# Side-chain swaps in a nanobody against an AsnC family regulator

The target was an AsnC family transcriptional regulator from Limimaricola, or possibly one domain of it.

Target sequence: MSLPLFVQIRCKPGTTYKVADAIALKEIHSELYSTSGAFDLMVKIYVPEGEDIGMYLNEHLMGIEGIERTLTTQTFRVF

Starting nanobody, numbered sequentially along the chain: QVQLVESGGGLVQAGGSLKVSCAASGRSSSNLPMAWFRQAPGKEREFVSGINVYGFAHYADSVKGRFTISRDNTKNTVSLQMDSLKPEDTAVYYCAAPGRGRLLRRKPERYAYWGQGTQVTVSS

Predicted starting complex, target first:
Amino acid sequence: MSLPLFVQIRCKPGTTYKVADAIALKEIHSELYSTSGAFDLMVKIYVPEGEDIGMYLNEHLMGIEGIERTLTTQTFRVF
Amino acid sequence: QVQLVESGGGLVQAGGSLKVSCAASGRSSSNLPMAWFRQAPGKEREFVSGINVYGFAHYADSVKGRFTISRDNTKNTVSLQMDSLKPEDTAVYYCAAPGRGRLLRRKPERYAYWGQGTQVTVSS
């Protein structure tokens, strides 16, 4: 059973909901939240088994217009 | 509790234009994201275009640059202007709205409310 990634996303001003739509339209997330602080969105993603995490994110997430930067947190254990 | 009614379909020559519209009514029918799907015979419904509550539009790659979605919140309508039509665009066009959530989704099973569809036929 794979563990999730958490990706925090900073969006260009005024584009957060457009970015959120784009993520949802790709059907890659298990959960997606708007957040306060340094980032605007938090997305939970299960990368398919055997996929390179960096390549998967680059292919499906980084091409979305409106994203300024991301911070990916890999998980190791659920308690 | 949300009712959707499409109109504006018809027969048009390739290269022509057509506008389809979707009127929403019923309880809590205002301020919803709205999407257009289409279904050709023997094929699955596919996402064509959507517009969120803030007016941001999204398009399938196959229609980008040719189709324009817009909404009129005072009339609770969403319209799809279809230019440079091709025979491949022939399909029944459906409007759809989600039962929950504010985001557009690509999969038809994410949508709870559907219109009855309007036929668009593009002759060569």

Every structure and binding outcome described here was predicted by computation, and none was measured.

## 1. Position 104

With L to A at position 104, affinity was estimated to be far lower than that of the parent sequence, meaning the best design so far. In CDR3, the binder's L104 had packed against D21 and L25 on a target helix while its backbone hydrogen-bonded to D21. The variant had no reliable docked structure, perhaps because alanine was too short to cover that surface.

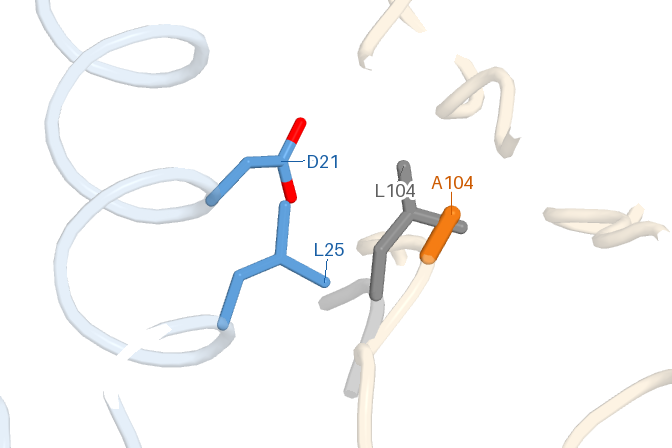
L to A at position 104, overlaid on the parent's pose near target D21 and L25, with the old side chain gray, the new one orange and target residues blue. Each close-up shows one of several predicted models, with close polar atoms joined by dashes; the discussion ignores those that don't recur across predictions.

## 2. Position 110

Swapping R to L at position 110 seemed to favor complex formation in the prediction, and this variant became the parent sequence. The CDR3 arginine had formed a salt bridge with target E27, whereas leucine made no lasting target contact. The binder also lost N52's packing on target D21 and H58's hydrogen bond to it. These losses did not explain the gain, but the salt bridge appeared dispensable.

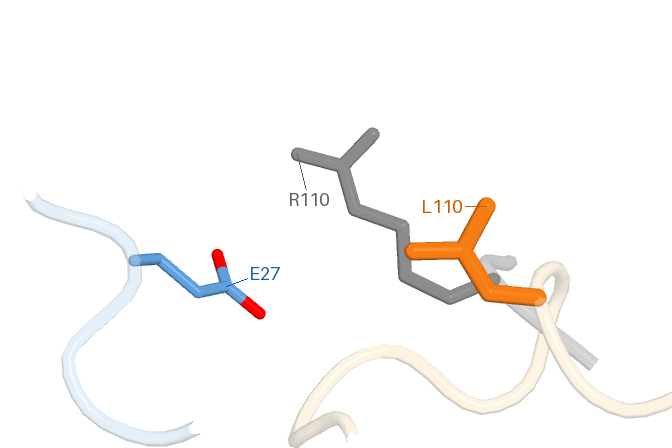
R to L at position 110, shown with target E27.

## 3. Position 56

With F to Y at position 56, the binder was expected to track the parent sequence closely, and the swap was not kept. Both rings packed against target K18 from CDR2, and tyrosine, with its extra hydroxyl, added a hydrogen bond to the target backbone at G14. That bond may only have repaid the cost of taking a polar group out of water.

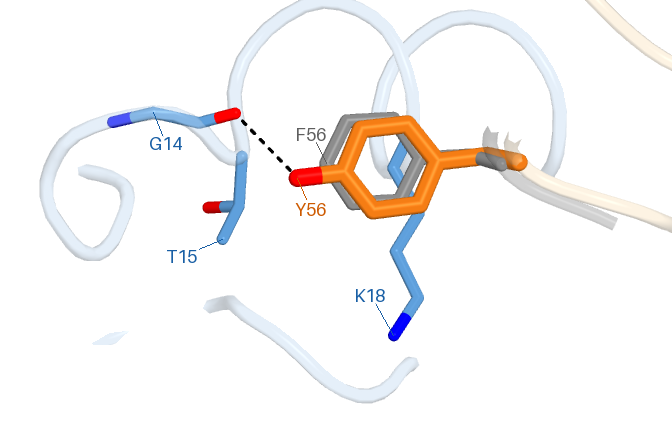
F to Y at position 56, beside target G14, T15 and K18.

## 4. Position 106

Introducing R to P at position 106 improved predicted binding, and the swap was carried forward. In the parent sequence, this CDR3 arginine had packed against target E27; proline lay against both E27 and L25. Its compact, nonpolar ring plausibly suited the leucine, and its restricted backbone may have steadied the loop.

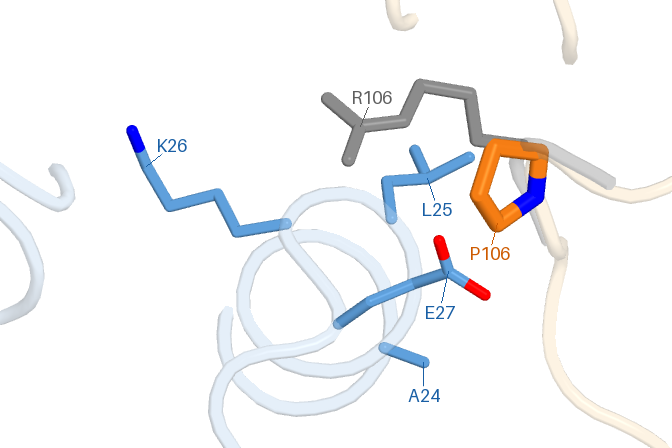
R to P at position 106, with target A24, L25, K26 and E27.

## 5. Position 56

For F to Q at position 56, modelled affinity rose above that of the parent sequence, which this variant then replaced. Glutamine preserved phenylalanine's packing on target K18 and added hydrogen bonds to the target backbone at G14 and K18. Tyrosine had reached G14 without benefit, so the advantage may have come from a slim, flexible amide that could engage K18 as well.

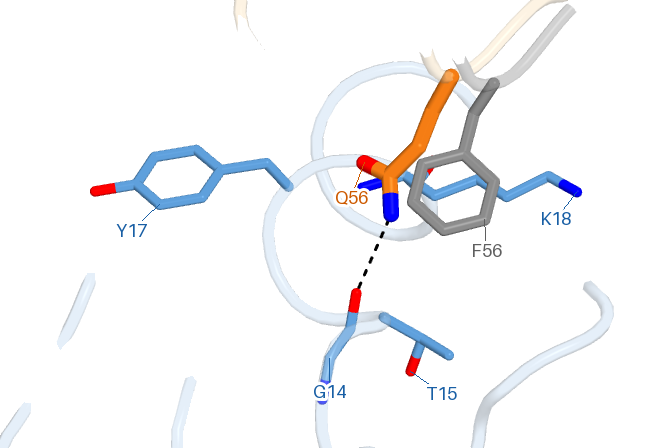
F to Q at position 56, among target G14, T15, Y17 and K18.

## 6. Position 52

The variant with N to L at position 52 had an estimated affinity far below that of the parent sequence and was dropped. In CDR2, the binder's N52 had hydrogen-bonded to target D21; with leucine, no dependable complex emerged. Leucine is similar in size but has no side-chain donor, so it probably crowded the carboxylate without offering it a partner.

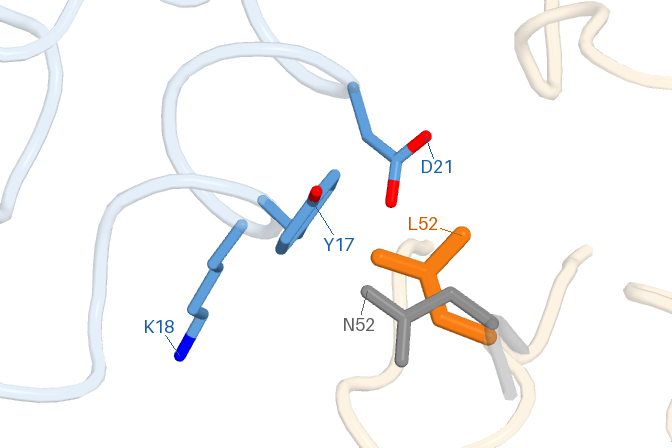
N to L at position 52, overlaid on the parent's pose near target Y17, K18 and D21.

## 7. Positions 54 and 98

Together, Y to F at position 54 and P to L at position 98 were predicted to favor complex formation, and both entered the parent sequence. In CDR2, phenylalanine packed on target Y17 as tyrosine had. Neither residue at position 98, in CDR3, held a steady target contact, and the binder's R105 stopped packing on target A24. A less polar ring or a change in CDR3 shape could have helped, but the contacts did not say, and neither swap could be credited alone.

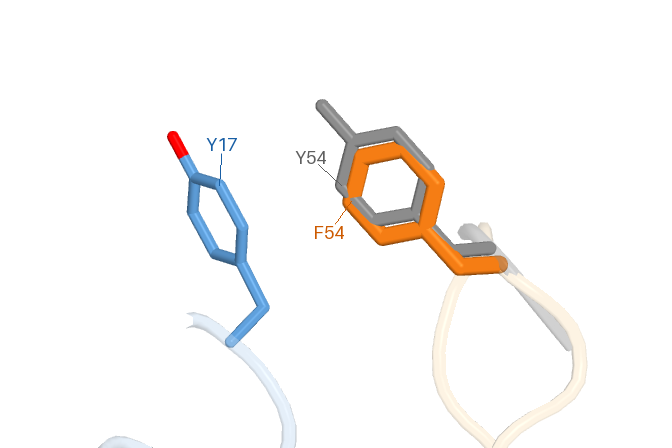
Y to F at position 54, next to target Y17.

## 8. Position 54

With F to T at position 54, the binder was expected to underperform the parent sequence, so phenylalanine stayed. Threonine still touched target Y17, and the binder's R105 regained its packing on target A24. A small polar side chain probably offered Y17 less surface than an aromatic ring, even though the contact survived.

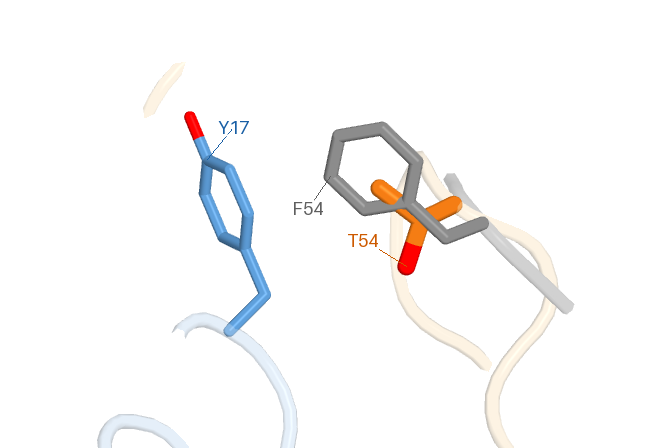
F to T at position 54, next to target Y17.

## 9. Position 103

Introducing L to D at position 103 severely impaired predicted binding, and the swap was discarded. From CDR3, the binder's L103 had covered A20 and A24 on the target helix, but the variant could not be docked with confidence. Aspartate likely fared poorly because it brought a charge to a nonpolar patch, close to the target's own acidic D21.

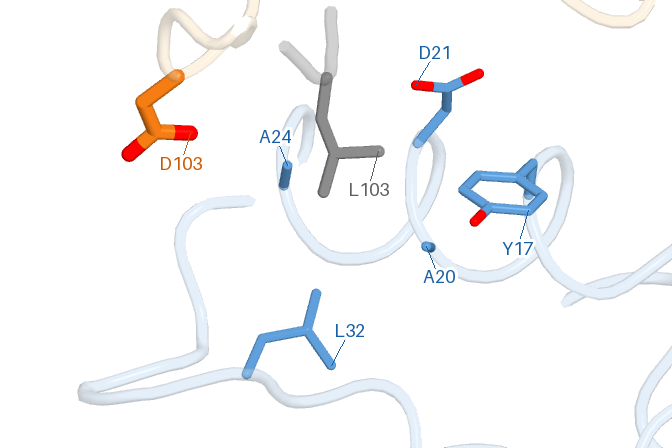
L to D at position 103, overlaid on the parent's pose near target Y17, A20, D21, A24 and L32.

## 10. Position 104

For L to Q at position 104, computed affinity sank far below that of the parent sequence, and leucine remained. The model no longer gave a trustworthy arrangement in place of leucine's contacts with target D21 and L25. Glutamine had enough length, but its polar amide was presumably a poor neighbor for L25.

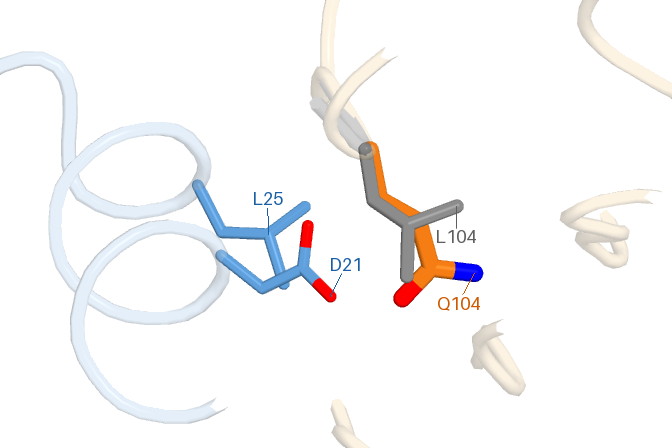
L to Q at position 104, with target D21 and L25.

## 11. Position 104

The variant with L to R at position 104 was also estimated to bind far more weakly than the parent sequence and was set aside. Arginine might in principle have paired with target D21, yet no convincing binding mode appeared. Leucine's hydrogen bond to D21 had come from its backbone, so the side chain's role was apparently close packing, which a long, charged group would do poorly.

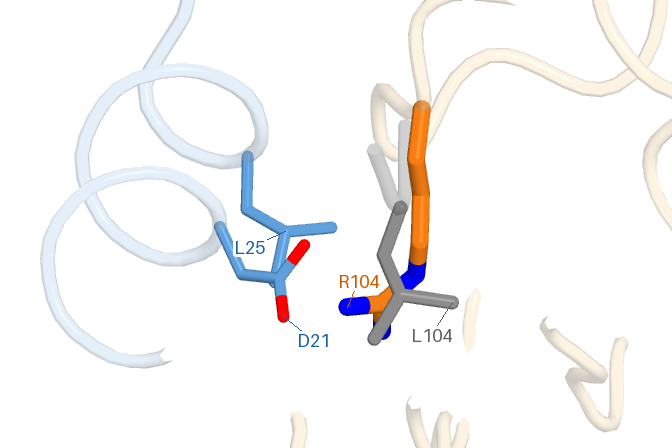
L to R at position 104, overlaid on the parent's pose near target D21 and L25.

## 12. Position 104

Relative to the parent sequence, W in place of L at position 104 strongly disfavored the modelled complex and was not adopted. The binder's placement became too uncertain to assign contacts. Tryptophan is hydrophobic, but its broad, rigid rings may not have fitted where leucine had met target D21 and L25.

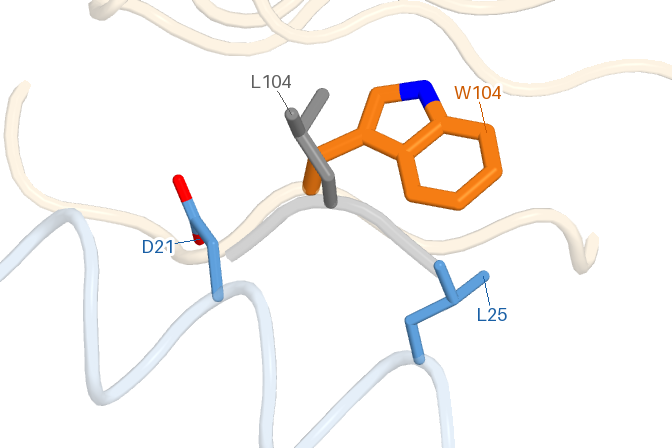
L to W at position 104, with target D21 and L25.

## 13. Position 104

With L to V at position 104, the binder was predicted to fall far short of the parent sequence, which again stood. Even this conservative swap left no well-defined complex. Valine is shorter and branches nearer the backbone, so it may have failed to reach target L25. Taken with the earlier swaps here, this suggested that leucine's shape mattered as well as its hydrophobicity.

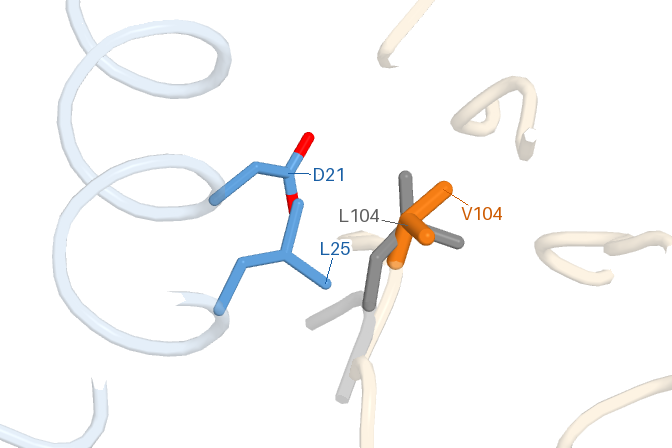
L to V at position 104, overlaid on the parent's pose near target D21 and L25.

## 14. Positions 54 and 106

Combining F to I at position 54 with P to A at position 106 impaired predicted binding, and neither was kept. Isoleucine still packed on target Y17. Alanine retained proline's contact with target L25 but traded packing on E27 for a hydrogen bond to it through the binder's backbone.

Elsewhere, the binder's K107 lost its salt bridge with target E27, while H58 regained a hydrogen bond to target D21 and R105 packed on target A24. Losing the aromatic ring, the proline or the salt bridge could each have contributed; the paired swaps could not separate them.

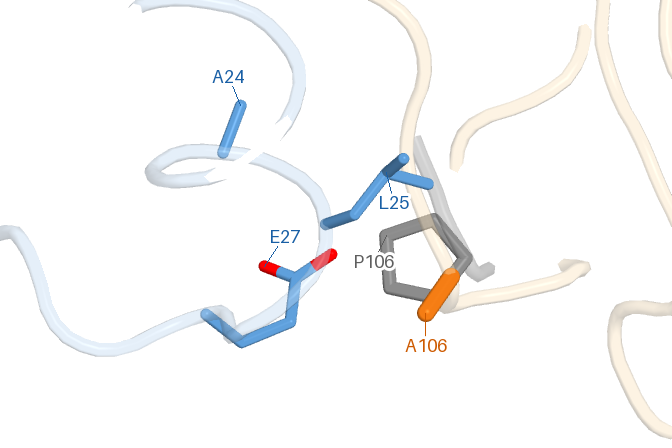
P to A at position 106, with target A24, L25 and E27.

## 15. Position 56

For Q to L at position 56, expected affinity slipped below that of the parent sequence, so glutamine stayed. Leucine packed on target K18 but lost the hydrogen bonds to the target backbone at G14 and K18. The binder's H58 recovered its hydrogen bond to target D21, apparently without making up the difference. This supported the inference that glutamine's amide was useful beyond filling space.

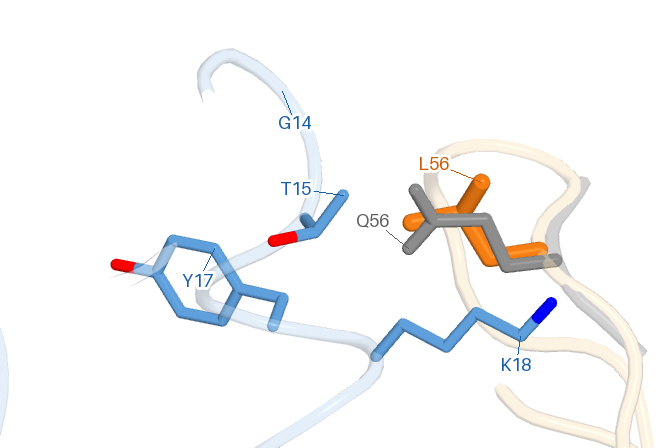
Q to L at position 56, among target G14, T15, Y17 and K18.

## 16. Position 105

The variant with R to E at position 105 had a lower estimated affinity than the parent sequence and was not retained. This CDR3 arginine had only grazed target A24, L25, E27 and H29, and glutamate brushed L25 alone. Repulsion from E27 was possible, although the swap also removed arginine's reach and shape.

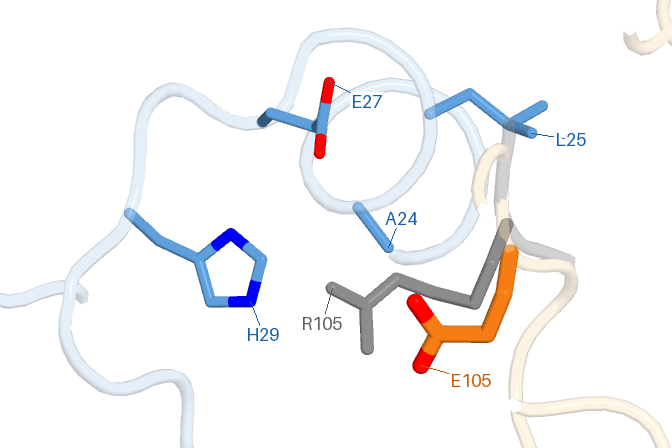
R to E at position 105, with target A24, L25, E27 and H29.

## 17. Positions 52 and 103

Together, N to R at position 52 and L to V at position 103 strongly disfavored complex formation in the prediction, and both were dropped. The binder's N52 had hydrogen-bonded to target D21, and its L103 had packed on target A20 and A24; the variant gave no credible docking. Arginine may have been too long, or valine too short, but neither could be blamed individually.

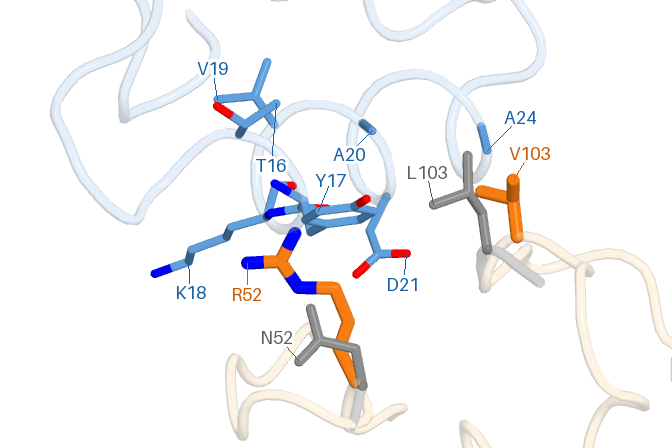
N to R at position 52 and L to V at position 103, overlaid on the parent's pose near target Y17, K18, A20, D21 and A24.

## 18. Position 105

With R to M at position 105, the binder was expected to underperform the parent sequence, which was left unchanged. Of arginine's glancing contacts with target A24, L25, E27 and H29, methionine kept only a light touch on L25. Since a neutral side chain also lost ground, repulsion could not be the whole explanation at this position.

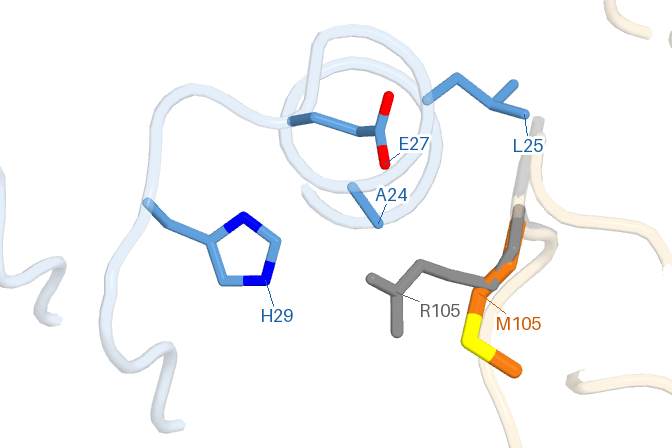
R to M at position 105, with target A24, L25, E27 and H29.

## 19. Position 105

Introducing R to K at position 105 weakened predicted binding, and arginine was retained. Lysine preserved the positive charge but, like glutamate and methionine, merely skimmed target L25. Arginine's longer reach and flat guanidinium group may have mattered, though such faint contacts did not firmly explain the preference.

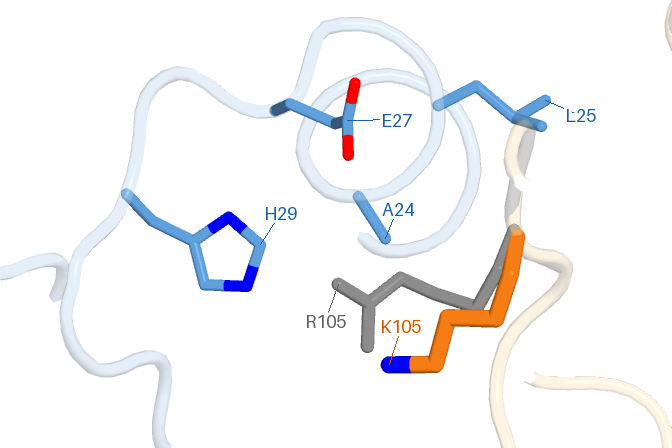
R to K at position 105, with target A24, L25, E27 and H29.

## The best design and what the predictions favored

Variant 7 was the best overall, with a confidently modelled interface and predicted binding far better than that of the starting nanobody. It carried Y to F at position 54, F to Q at 56, P to L at 98, R to P at 106 and R to L at 110.

Final sequence: QVQLVESGGGLVQAGGSLKVSCAASGRSSSNLPMAWFRQAPGKEREFVSGINVFGQAHYADSVKGRFTISRDNTKNTVSLQMDSLKPEDTAVYYCAALGRGRLLRPKPELYAYWGQGTQVTVSS

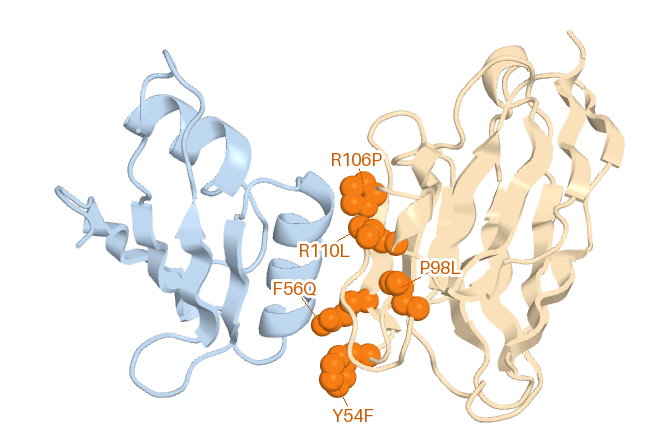
The whole final complex, with the target pale blue, the binder pale orange and the side chains that differ from the start as orange spheres.

The predictions favored a binder centered on the target helix running through Y17 to L25. Its core was L104 against target D21 and L25, L103 over target A20 and A24, and the small polar N52 hydrogen-bonded to D21. The binder's framework F47 also packed on L25, and its H58 on K18, D21, A22 and L25, though neither was varied.

Around that core, the models preferred an aromatic ring at position 54 against target Y17, glutamine at 56 for the target backbone at G14 and K18, and proline at 106 against target L25 and E27. The binder's K107, never swapped, supplied a salt bridge to E27. Arginine was favored at 105 despite its faint contacts, whereas leucine did better than arginine at 110. The separate contribution of L98 remained unknown.

The changes most strongly disfavored were smaller, bulkier, polar or charged replacements at 104, an acid at 103, and a nonpolar residue in place of the hydrogen-bond donor at 52. Replacing the ring at 54, the amide at 56 or the arginine at 105 carried a milder predicted cost, but was also best avoided.